Designing an antibody against tRNA 2-thiouridine synthesizing protein E

The surface covered by this antibody Fv is a patch of helices and loops on tRNA 2-thiouridine synthesizing protein E from Candidatus Kentron sp. FW. It mixes charged side chains, exposed hydrophobic ones and a short glycine-containing loop.

Target sequence: MTESMQDIMHPGANSGSDPDFPHAPEGWTRSDAERIAKEEGITLTDEHWGVIHDMQEFYDKHPEPHIHVRELNDALEEKYHINGGIKHLYQLFSGGPTVQGCRIAGLKLPIEGEDHS

Starting antibody: VH: EVQLQESGPSLVKPSQTLSLTCSVTGDSVTSNYWSWIRKFPGNKLEYMGYIDSDGDTYYHPSLKSRISITRDTSKNQYYLQLNSVTTEDTATYYCARYNLQYWGQGTSVTVSS VL: DIVLTQSPATLSVTPGDSVSLSCRASQSVDYALHWYQQKSHESPRLLIKYAFIQVSGIPSRFSGSGSGTDFTLSINSVETEDFGMYFCQQSFLLPYTFGGGTKLEIK

Folding the sequences together gives this model.
């Protein structure tokens, strides 16, 4: 392995060092995403990477202490409705676009304590 | 293959603390979310909460004042602690991985004086 | 909390029959609805995840459909090993909740 220790150990290197994932959380790498995806039995395609990018961007642009599952799903549905909407996201992420998607993207699960029905 | 196994006492007295252990093999408690679920007499299932890969927890609101879920990464185990039990806490307790595909065999706990 | 209502409570059938089990949610859960089988003295076994995705290793006679608030588990040509309890569970909002179950029993 020739990946430098700087890429792994450098504070903030991964959060701003990958031009395709400018909103990645600190310490996240594509290798981490692929490892988690492999553990869960999915292979990341270009469409998966697009959703990961969009989820990271959503979290970065919503810095409040709580991200709610409905808000995240609404944003993803708005962007992906022409590809089959929210159902397509569940087909793409068979462990659930929210839970599995967050794990792969290095994000905390949305907070649901204030979302009453 | 992921396997989970519950262990702990089968009888606990009212007002005491119920403590259960889930031993995990085939996966790491730091690489996933890990849940506790219980099944009451009469087939009612209740999701109790989880511990995530960073050690942060979620608890069912009705249990929040008396529940604790913790882990020991060196033993690859996670734990349930339920304080101040009553006979209404009599149930079969299961540990399970977050997607609830992998469950332990369950452990029957009776709360009785 | 999201309430899941399963019907019927008990379904008596002969092996070879095809059956449908219903689960209705008190509010939309999109596709985040899962089906489990539980036989006496066993842990729950996941059959269908996210309404329609069959879990690896589950017989093809099990299938799921629905979205939002109205979901169905279908068993095509029931076999003797299929008798037991069936639960639905939602993972859309915490706390996750389970239905009250449908008992599938031999006629």
């Amino acid at each position: 392995m020739t990946e430098s220790m700087q890429d792994i150990m450098h504070p903030g290197a991964n959060s701003g060092s990958d031009p395709d994932f400018p909103h990645a959380p600190e310490g996240w790498t594509r290798s981490d995403a692929e490892r988690i995806a492999k553990e869960e039995g999915i292979t990341l395609t270009d469409e998966h990477w697009g959703v990961i990018h969009d989820m990271q961007e959503f979290y970065d642009k919503h810095p409040e202490p709580h991200i709610h599952v409905r808000e995240l799903n609404d944003a993803l549905e708005e962007k992906y409705h022409i590809n089959g909407g929210i159902k397509h996201l569940y087909q793409l992420f068979s462990g659930g676009p929210t839970v599995q998607g967050c794990r792969i993207a290095g994000l905390k699960l949305p907070i649901e304590g204030e979302d009453h029905s | 293959e992921v396997q989970l196994q519950e262990s702990g006492p089968s009888l606990v007295k009212p007002s005491q603390t119920l403590s259960l252990t889930c031993s995990v093999t085939g996966d790491s408690v730091t690489s996933n979310y890990w849940s506790w679920i219980r099944k009451f007499p009469g087939n009612k299932l209740e999701y109790m909460g989880y511990i995530d890969s960073d050690g942060d927890t979620y608890y069912h609101p009705s249990l929040k004042s008396r529940i604790s879920i913790t882990r020991d990464t060196s033993k690859n185990q996670y734990y349930l602690q339920l304080n101040s039990v009553t006979t209404e806490d009599t149930a079969t307790y299961y540990c399970a991985r977050y997607n609830l595909q992998y469950w332990g065999q369950g452990t029957s706990v009776t709360v009785s004086s | 909390d999201i309430v899941l209502t399963q019907s019927p409570a008990t379904l008596s059938v002969t092996p070879g029959d095809s059956v449908s089990l219903s689960c209705r949610a008190s509010q939309s859960v999109d596709y985040a609805l899962h089906w489990y089988q539980q036989k006496s003295h066993e842990s729950p076994r996941l059959l269908i995840k996210y309404a329609f995705i069959q879990v690896s290793g589950i017989p093809s006679r099990f299938s799921g459909s629905g979205s939002g608030t109205d979901f169905t588990l279908s068993i095509n040509s029931v076999e003797t090993e299929d008798f037991g309890m069936y639960f639905c569970q939602q993972s859309f909002l915490l706390p996750y909740t389970f239905g009250g179950g449908t008992k599938l029993e031999i006629k």

Numbering runs sequentially along each chain, without an antibody numbering scheme. Antibody residues are marked heavy-chain or light-chain, and unmarked residues belong to the target. All structures and effects on binding here are computed by a model, and none is measured. Each design is compared with the baseline, the best design up to that point.

1. Q: Heavy-chain S31, in CDR-H1, makes a backbone hydrogen bond to R103. What does the swap S31N do? A: It is predicted to be helpful and enters the baseline. The asparagine keeps the backbone bond and adds hydrogen bonds to R35 and E39. Its longer amide side chain, both a donor and an acceptor, probably reaches helix residues that serine cannot.

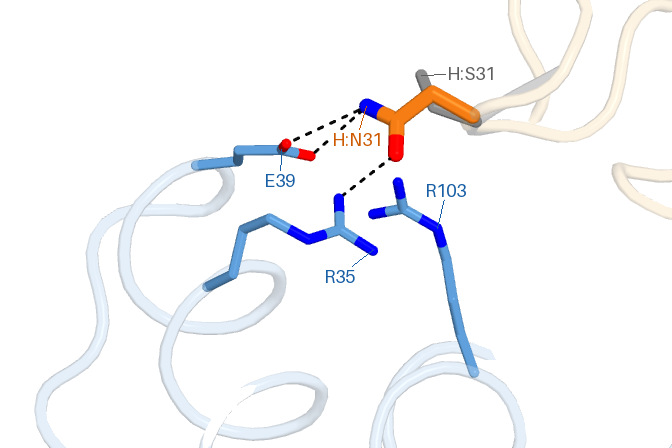
Heavy-chain S31N is shown with R35, E39 and R103, with the old side chain gray, the new one orange and target residues blue. In every panel, a dashed line is a polar contact in that particular model; the description keeps to bonds found in a majority of the models.

2. Q: Light-chain A32, in CDR-L1, only grazes Y90, and light-chain Y96, in CDR-L3, only grazes V99 and L109. How do A32L and Y96F fare together? A: They come out far behind in the prediction, and the model cannot place the antibody with confidence. Leucine may crowd a tight space, or the tyrosine hydroxyl may matter, but neither swap can be singled out.

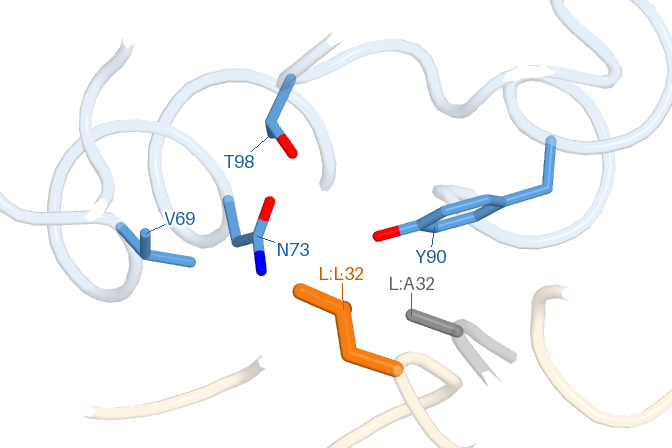
Light-chain A32L is shown with V69, N73, Y90 and T98.

3. Q: Heavy-chain Y98, in CDR-H3, hydrogen bonds to E40 and rests against both E40 and V99. What happens with Y98H? A: The swap is predicted to be very harmful. No reliable complex emerges to inspect, but histidine is plausibly too short to reach E40 while also covering V99.

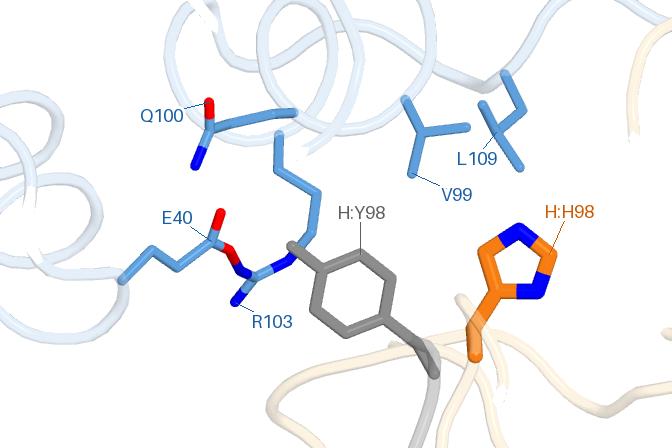
Heavy-chain Y98H is shown with E40, V99 and R103.

4. Q: Heavy-chain Y33, in CDR-H1, lies against L109. What if Y33A is paired with heavy-chain Y98Q, replacing the tyrosine that meets E40 and V99? A: This design falls far behind in the prediction, with its placement on the target uncertain. Removing both rings probably strips away much of the packing, though each swap's share is unknown.

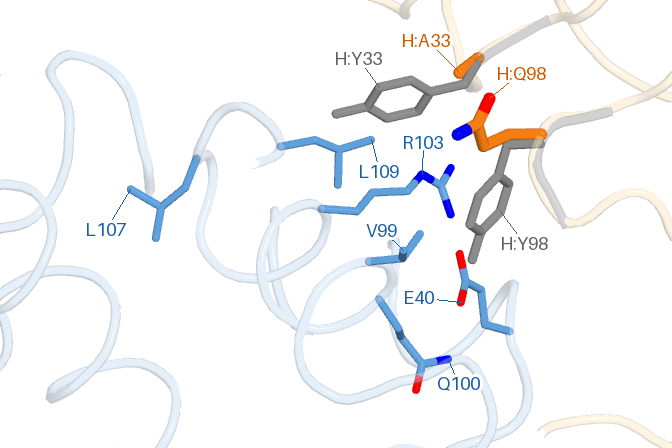
Heavy-chain Y33A and Y98Q are overlaid on the baseline's pose, with E40, V99, R103 and L109.

5. Q: Light-chain L93, in CDR-L3, sits against V69 and E112. How does L93Y compare? A: It comes out ahead in the prediction and joins heavy-chain S31N in the baseline. Tyrosine keeps the same partners. Nearby, light-chain D30 gains a salt bridge to R70 and light-chain F92 meets N73, while light-chain Q27 loses its hydrogen bond to R70. The benefit may come from the larger ring settling its neighbors differently against this helix.

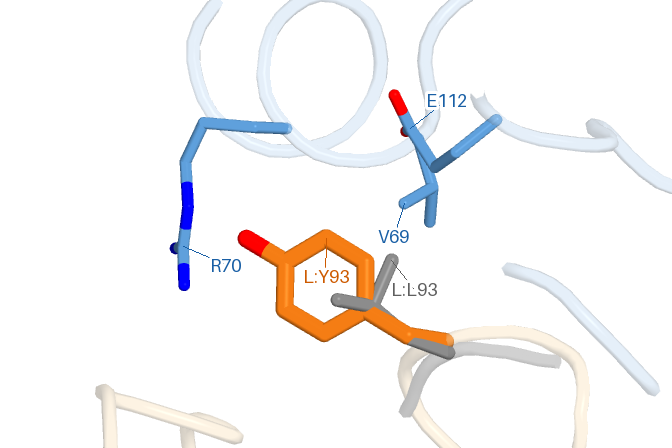
Light-chain L93Y is shown with V69, R70 and E112.

6. Q: Next door, light-chain L94 makes only faint contact with P110 and I111. What follows from L94F? A: The swap is predicted to be harmful. Phenylalanine merely brushes E112. Light-chain K49 gains contact with S94 and light-chain Y93 hydrogen bonds to R70, but light-chain D30 leaves Y90. The ring seems to shift the interface without finding a pocket of its own.

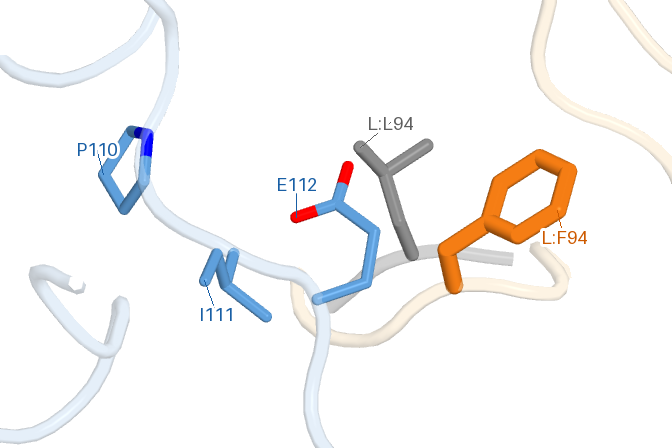
Light-chain L94F is shown with P110, I111 and E112.

7. Q: Light-chain Y50, in CDR-L2, covers Y90, S94, G95 and G96 and hydrogen bonds to the backbone of G95. What does Y50H change? A: It is predicted to be harmless, about level with the baseline, which stays as it is. Histidine still covers Y90 and both glycines, and bonds to the backbone of S94 instead. A flat ring with a polar group appears to suit this loop, where glycines leave the backbone accessible.

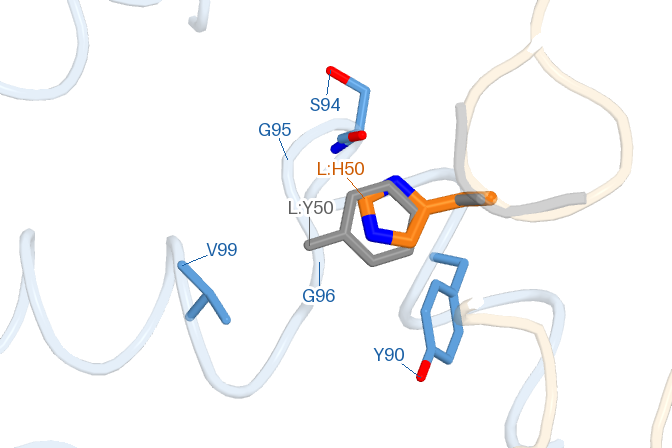
Light-chain Y50H is shown with Y90, S94, G95 and G96.

8. Q: Light-chain D30, in CDR-L1, forms a salt bridge with R70 and touches Y90, while light-chain Y93 contacts V69 and E112. Where do D30I and Y93M leave the design? A: Far behind in the prediction. Methionine keeps the tyrosine's partners, but isoleucine lies against N73 and I86. Light-chain Q27 regains its bond to R70, and heavy-chain Y58 loses I111. The missing salt bridge is a likely cause, although the pair does not isolate it.

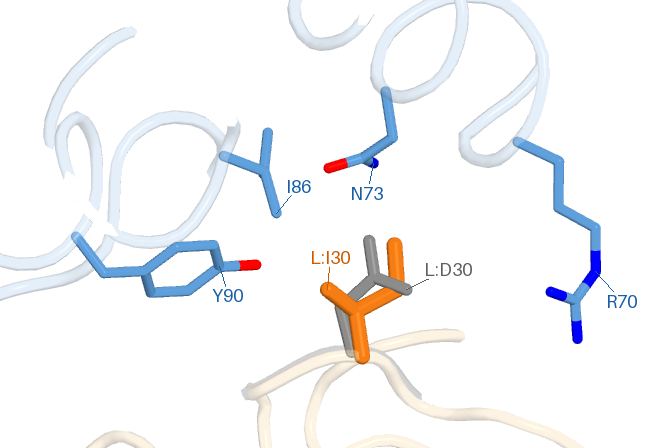
Light-chain D30I is shown with R70, N73, I86 and Y90.

9. Q: Take light-chain Y93 again, against V69 and E112, and light-chain Y96, at the fringe of V99 and L109. What about Y93E with Y96I? A: Together they are predicted to be very harmful. Glutamate forms a salt bridge with R70, and isoleucine finds no lasting contact. Light-chain S28 and light-chain D30 lose their bonds to R70, and heavy-chain Y58 loses I111. The new acid may compete for an arginine that is already engaged, though losing either ring could also matter.

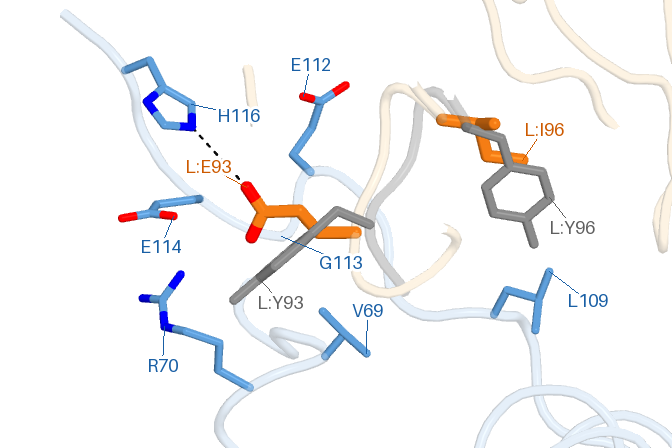
Light-chain Y93E and Y96I are shown with V69, R70, L109 and E112.

10. Q: Light-chain Y31, in CDR-L1, nestles against I86, K87 and Y90. What happens when Y31F removes its hydroxyl? A: The design comes out about even in the prediction, and the baseline keeps its tyrosine. Phenylalanine holds the same partners, although light-chain D30 slips off Y90. This suggests that the ring does most of the work.

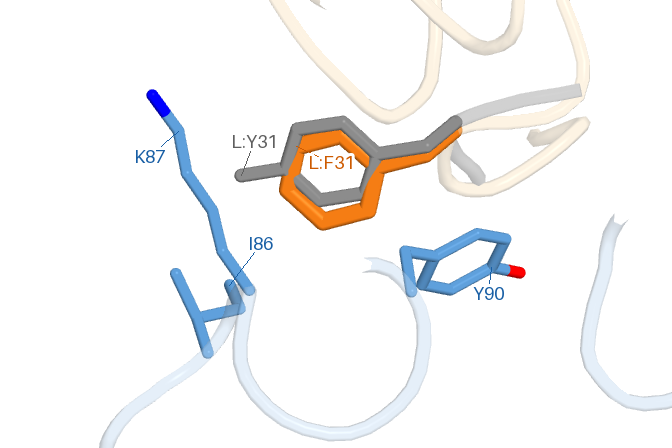
Light-chain Y31F is shown with I86, K87 and Y90.

11. Q: And if light-chain Y31E puts an acid beside I86, K87 and Y90 in place of that tyrosine? A: The swap is predicted to be very harmful, and the model finds no trustworthy arrangement of the complex. Despite the nearby lysine, this spot probably needs a broad nonpolar face, which a carboxylate cannot supply.

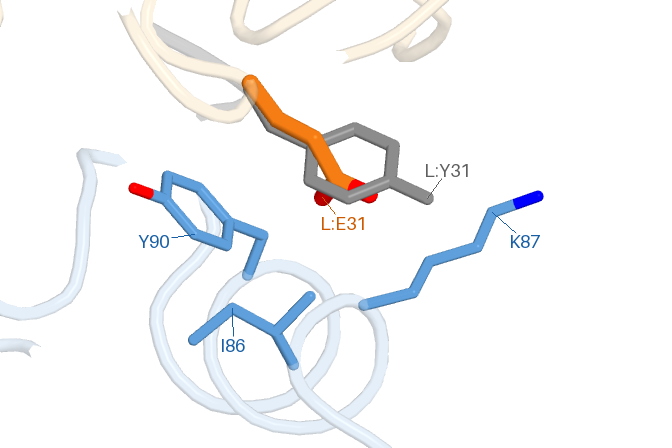
Light-chain Y31E is overlaid on the baseline's pose, with I86, K87 and Y90.

12. Q: In CDR-H2, heavy-chain D54 forms a salt bridge with K108, as do heavy-chain D52 and heavy-chain D56. What is the effect of D54R? A: It comes out behind in the prediction. Arginine only skims G106, and heavy-chain D52 also loses its bridge, although light-chain L94 gains contact with I111. Reversing the charge likely disturbs the acidic cluster around the lysine.

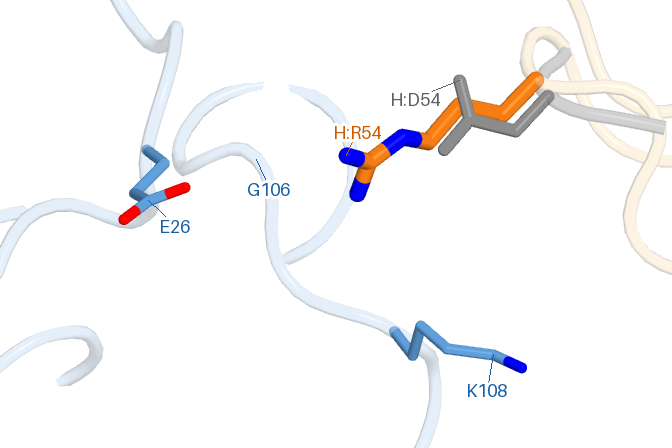
Heavy-chain D54R is shown with E26, G106 and K108.

13. Q: Light-chain S28, in CDR-L1, makes a backbone hydrogen bond to R70. How does S28Y fare? A: The prediction puts it far behind. Tyrosine hardly reaches R70, and both the salt bridge from light-chain D30 and the packing from light-chain F92 to that arginine disappear. A backbone bond can still depend on the side chain, perhaps here because added bulk changes how the loop sits.

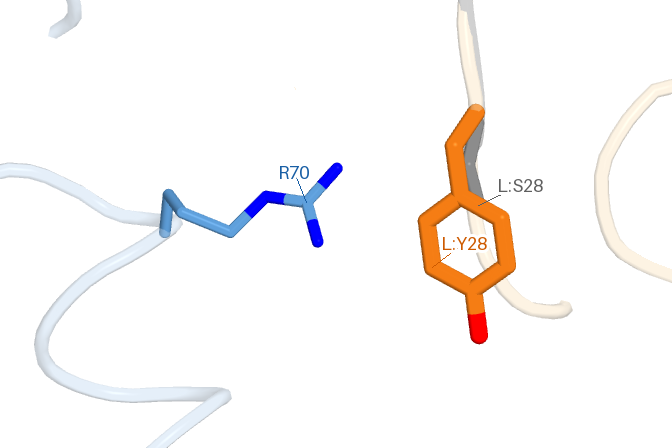
Light-chain S28Y is shown with R70.

14. Q: Heavy-chain Y58, in CDR-H2, leans on I111. What does Y58M bring? A: It is predicted to be harmful. Methionine makes no consistent contact with the target, though light-chain K49 picks up S94. A flexible chain probably covers the isoleucine less well than a rigid ring.

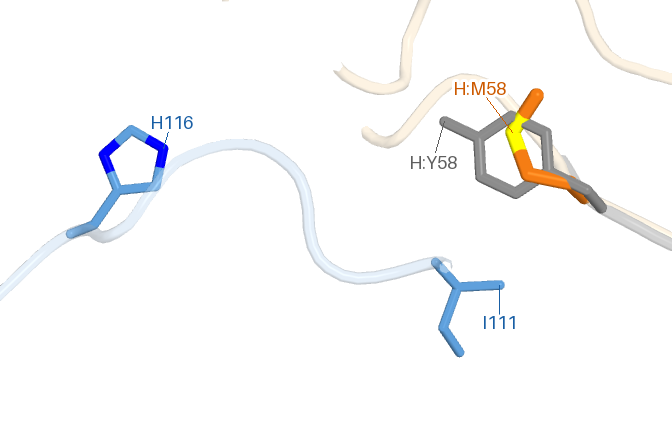
Heavy-chain Y58M is shown with I111 and H116.

15. Q: Heavy-chain Y50, in CDR-H2, rests on L109, and light-chain S91, in CDR-L3, just brushes V99. What comes of heavy-chain Y50F with light-chain S91V? A: The pair comes out ahead in the prediction, and both swaps enter the baseline. Phenylalanine stays on L109, while valine has no stable target contact. Light-chain Y93 gains a hydrogen bond to R70, and light-chain D30 loses touch with Y90. Shedding hydroxyls near hydrophobic residues may help, but the contacts do not clearly explain the gain or show which swap supplies it.

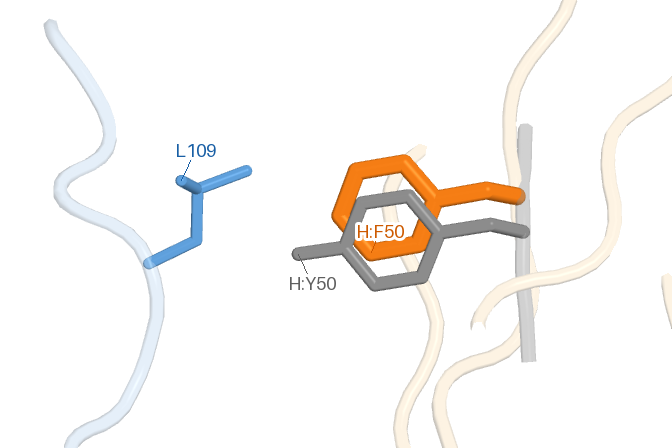
Heavy-chain Y50F is shown with L109.

The best design overall is design 15, which carries heavy-chain S31N and Y50F with light-chain S91V and L93Y. It comes out far ahead of the starting antibody in the prediction, and its interface is modelled with confidence.

Final antibody: VH: EVQLQESGPSLVKPSQTLSLTCSVTGDSVTNNYWSWIRKFPGNKLEYMGFIDSDGDTYYHPSLKSRISITRDTSKNQYYLQLNSVTTEDTATYYCARYNLQYWGQGTSVTVSS VL: DIVLTQSPATLSVTPGDSVSLSCRASQSVDYALHWYQQKSHESPRLLIKYAFIQVSGIPSRFSGSGSGTDFTLSINSVETEDFGMYFCQQVFYLPYTFGGGTKLEIK

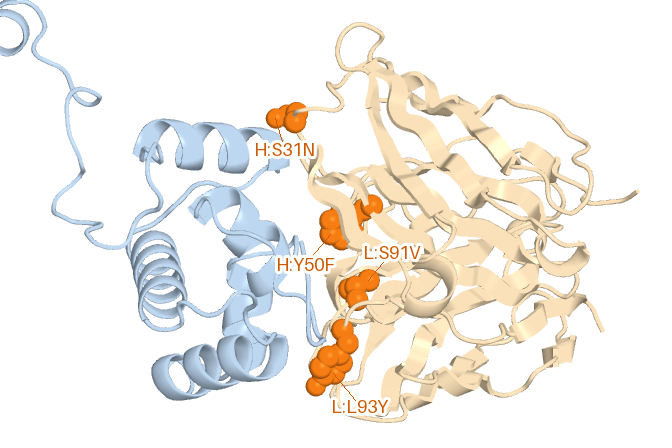
The whole final complex is shown with the target pale blue, the antibody pale orange and the side chains that differ from the start as orange spheres.

So what does this target want from a binder? On the heavy-chain side, the predictions favor asparagine at position 31 to reach E39, tyrosine at 98 to span E40 and V99, and aspartates at 52, 54 and 56 around K108. Aromatic rings at heavy-chain 33, 50 and 58 cover L109 and I111, though of these only 58 is tested alone.

On the light-chain side, they favor an aromatic ring at 31 against I86, K87 and Y90, with the hydroxyl optional, and a polar ring, tyrosine or histidine, at 50 over the glycine loop. Around V69 and R70, the favored light-chain arrangement is a small serine at 28, aspartate at 30, phenylalanine at 92 and tyrosine at 93. Phenylalanine at heavy-chain 50 and valine at light-chain 91 are supported only as a pair.

The predictions argue against a positive charge facing K108, an acid at light-chain 31, bulky rings at light-chain 28 or 94, and giving up the tyrosines at heavy-chain 58 or 98. They also favor keeping the network around R70 intact, since every design seen to lose its salt bridge with light-chain D30 falls far behind.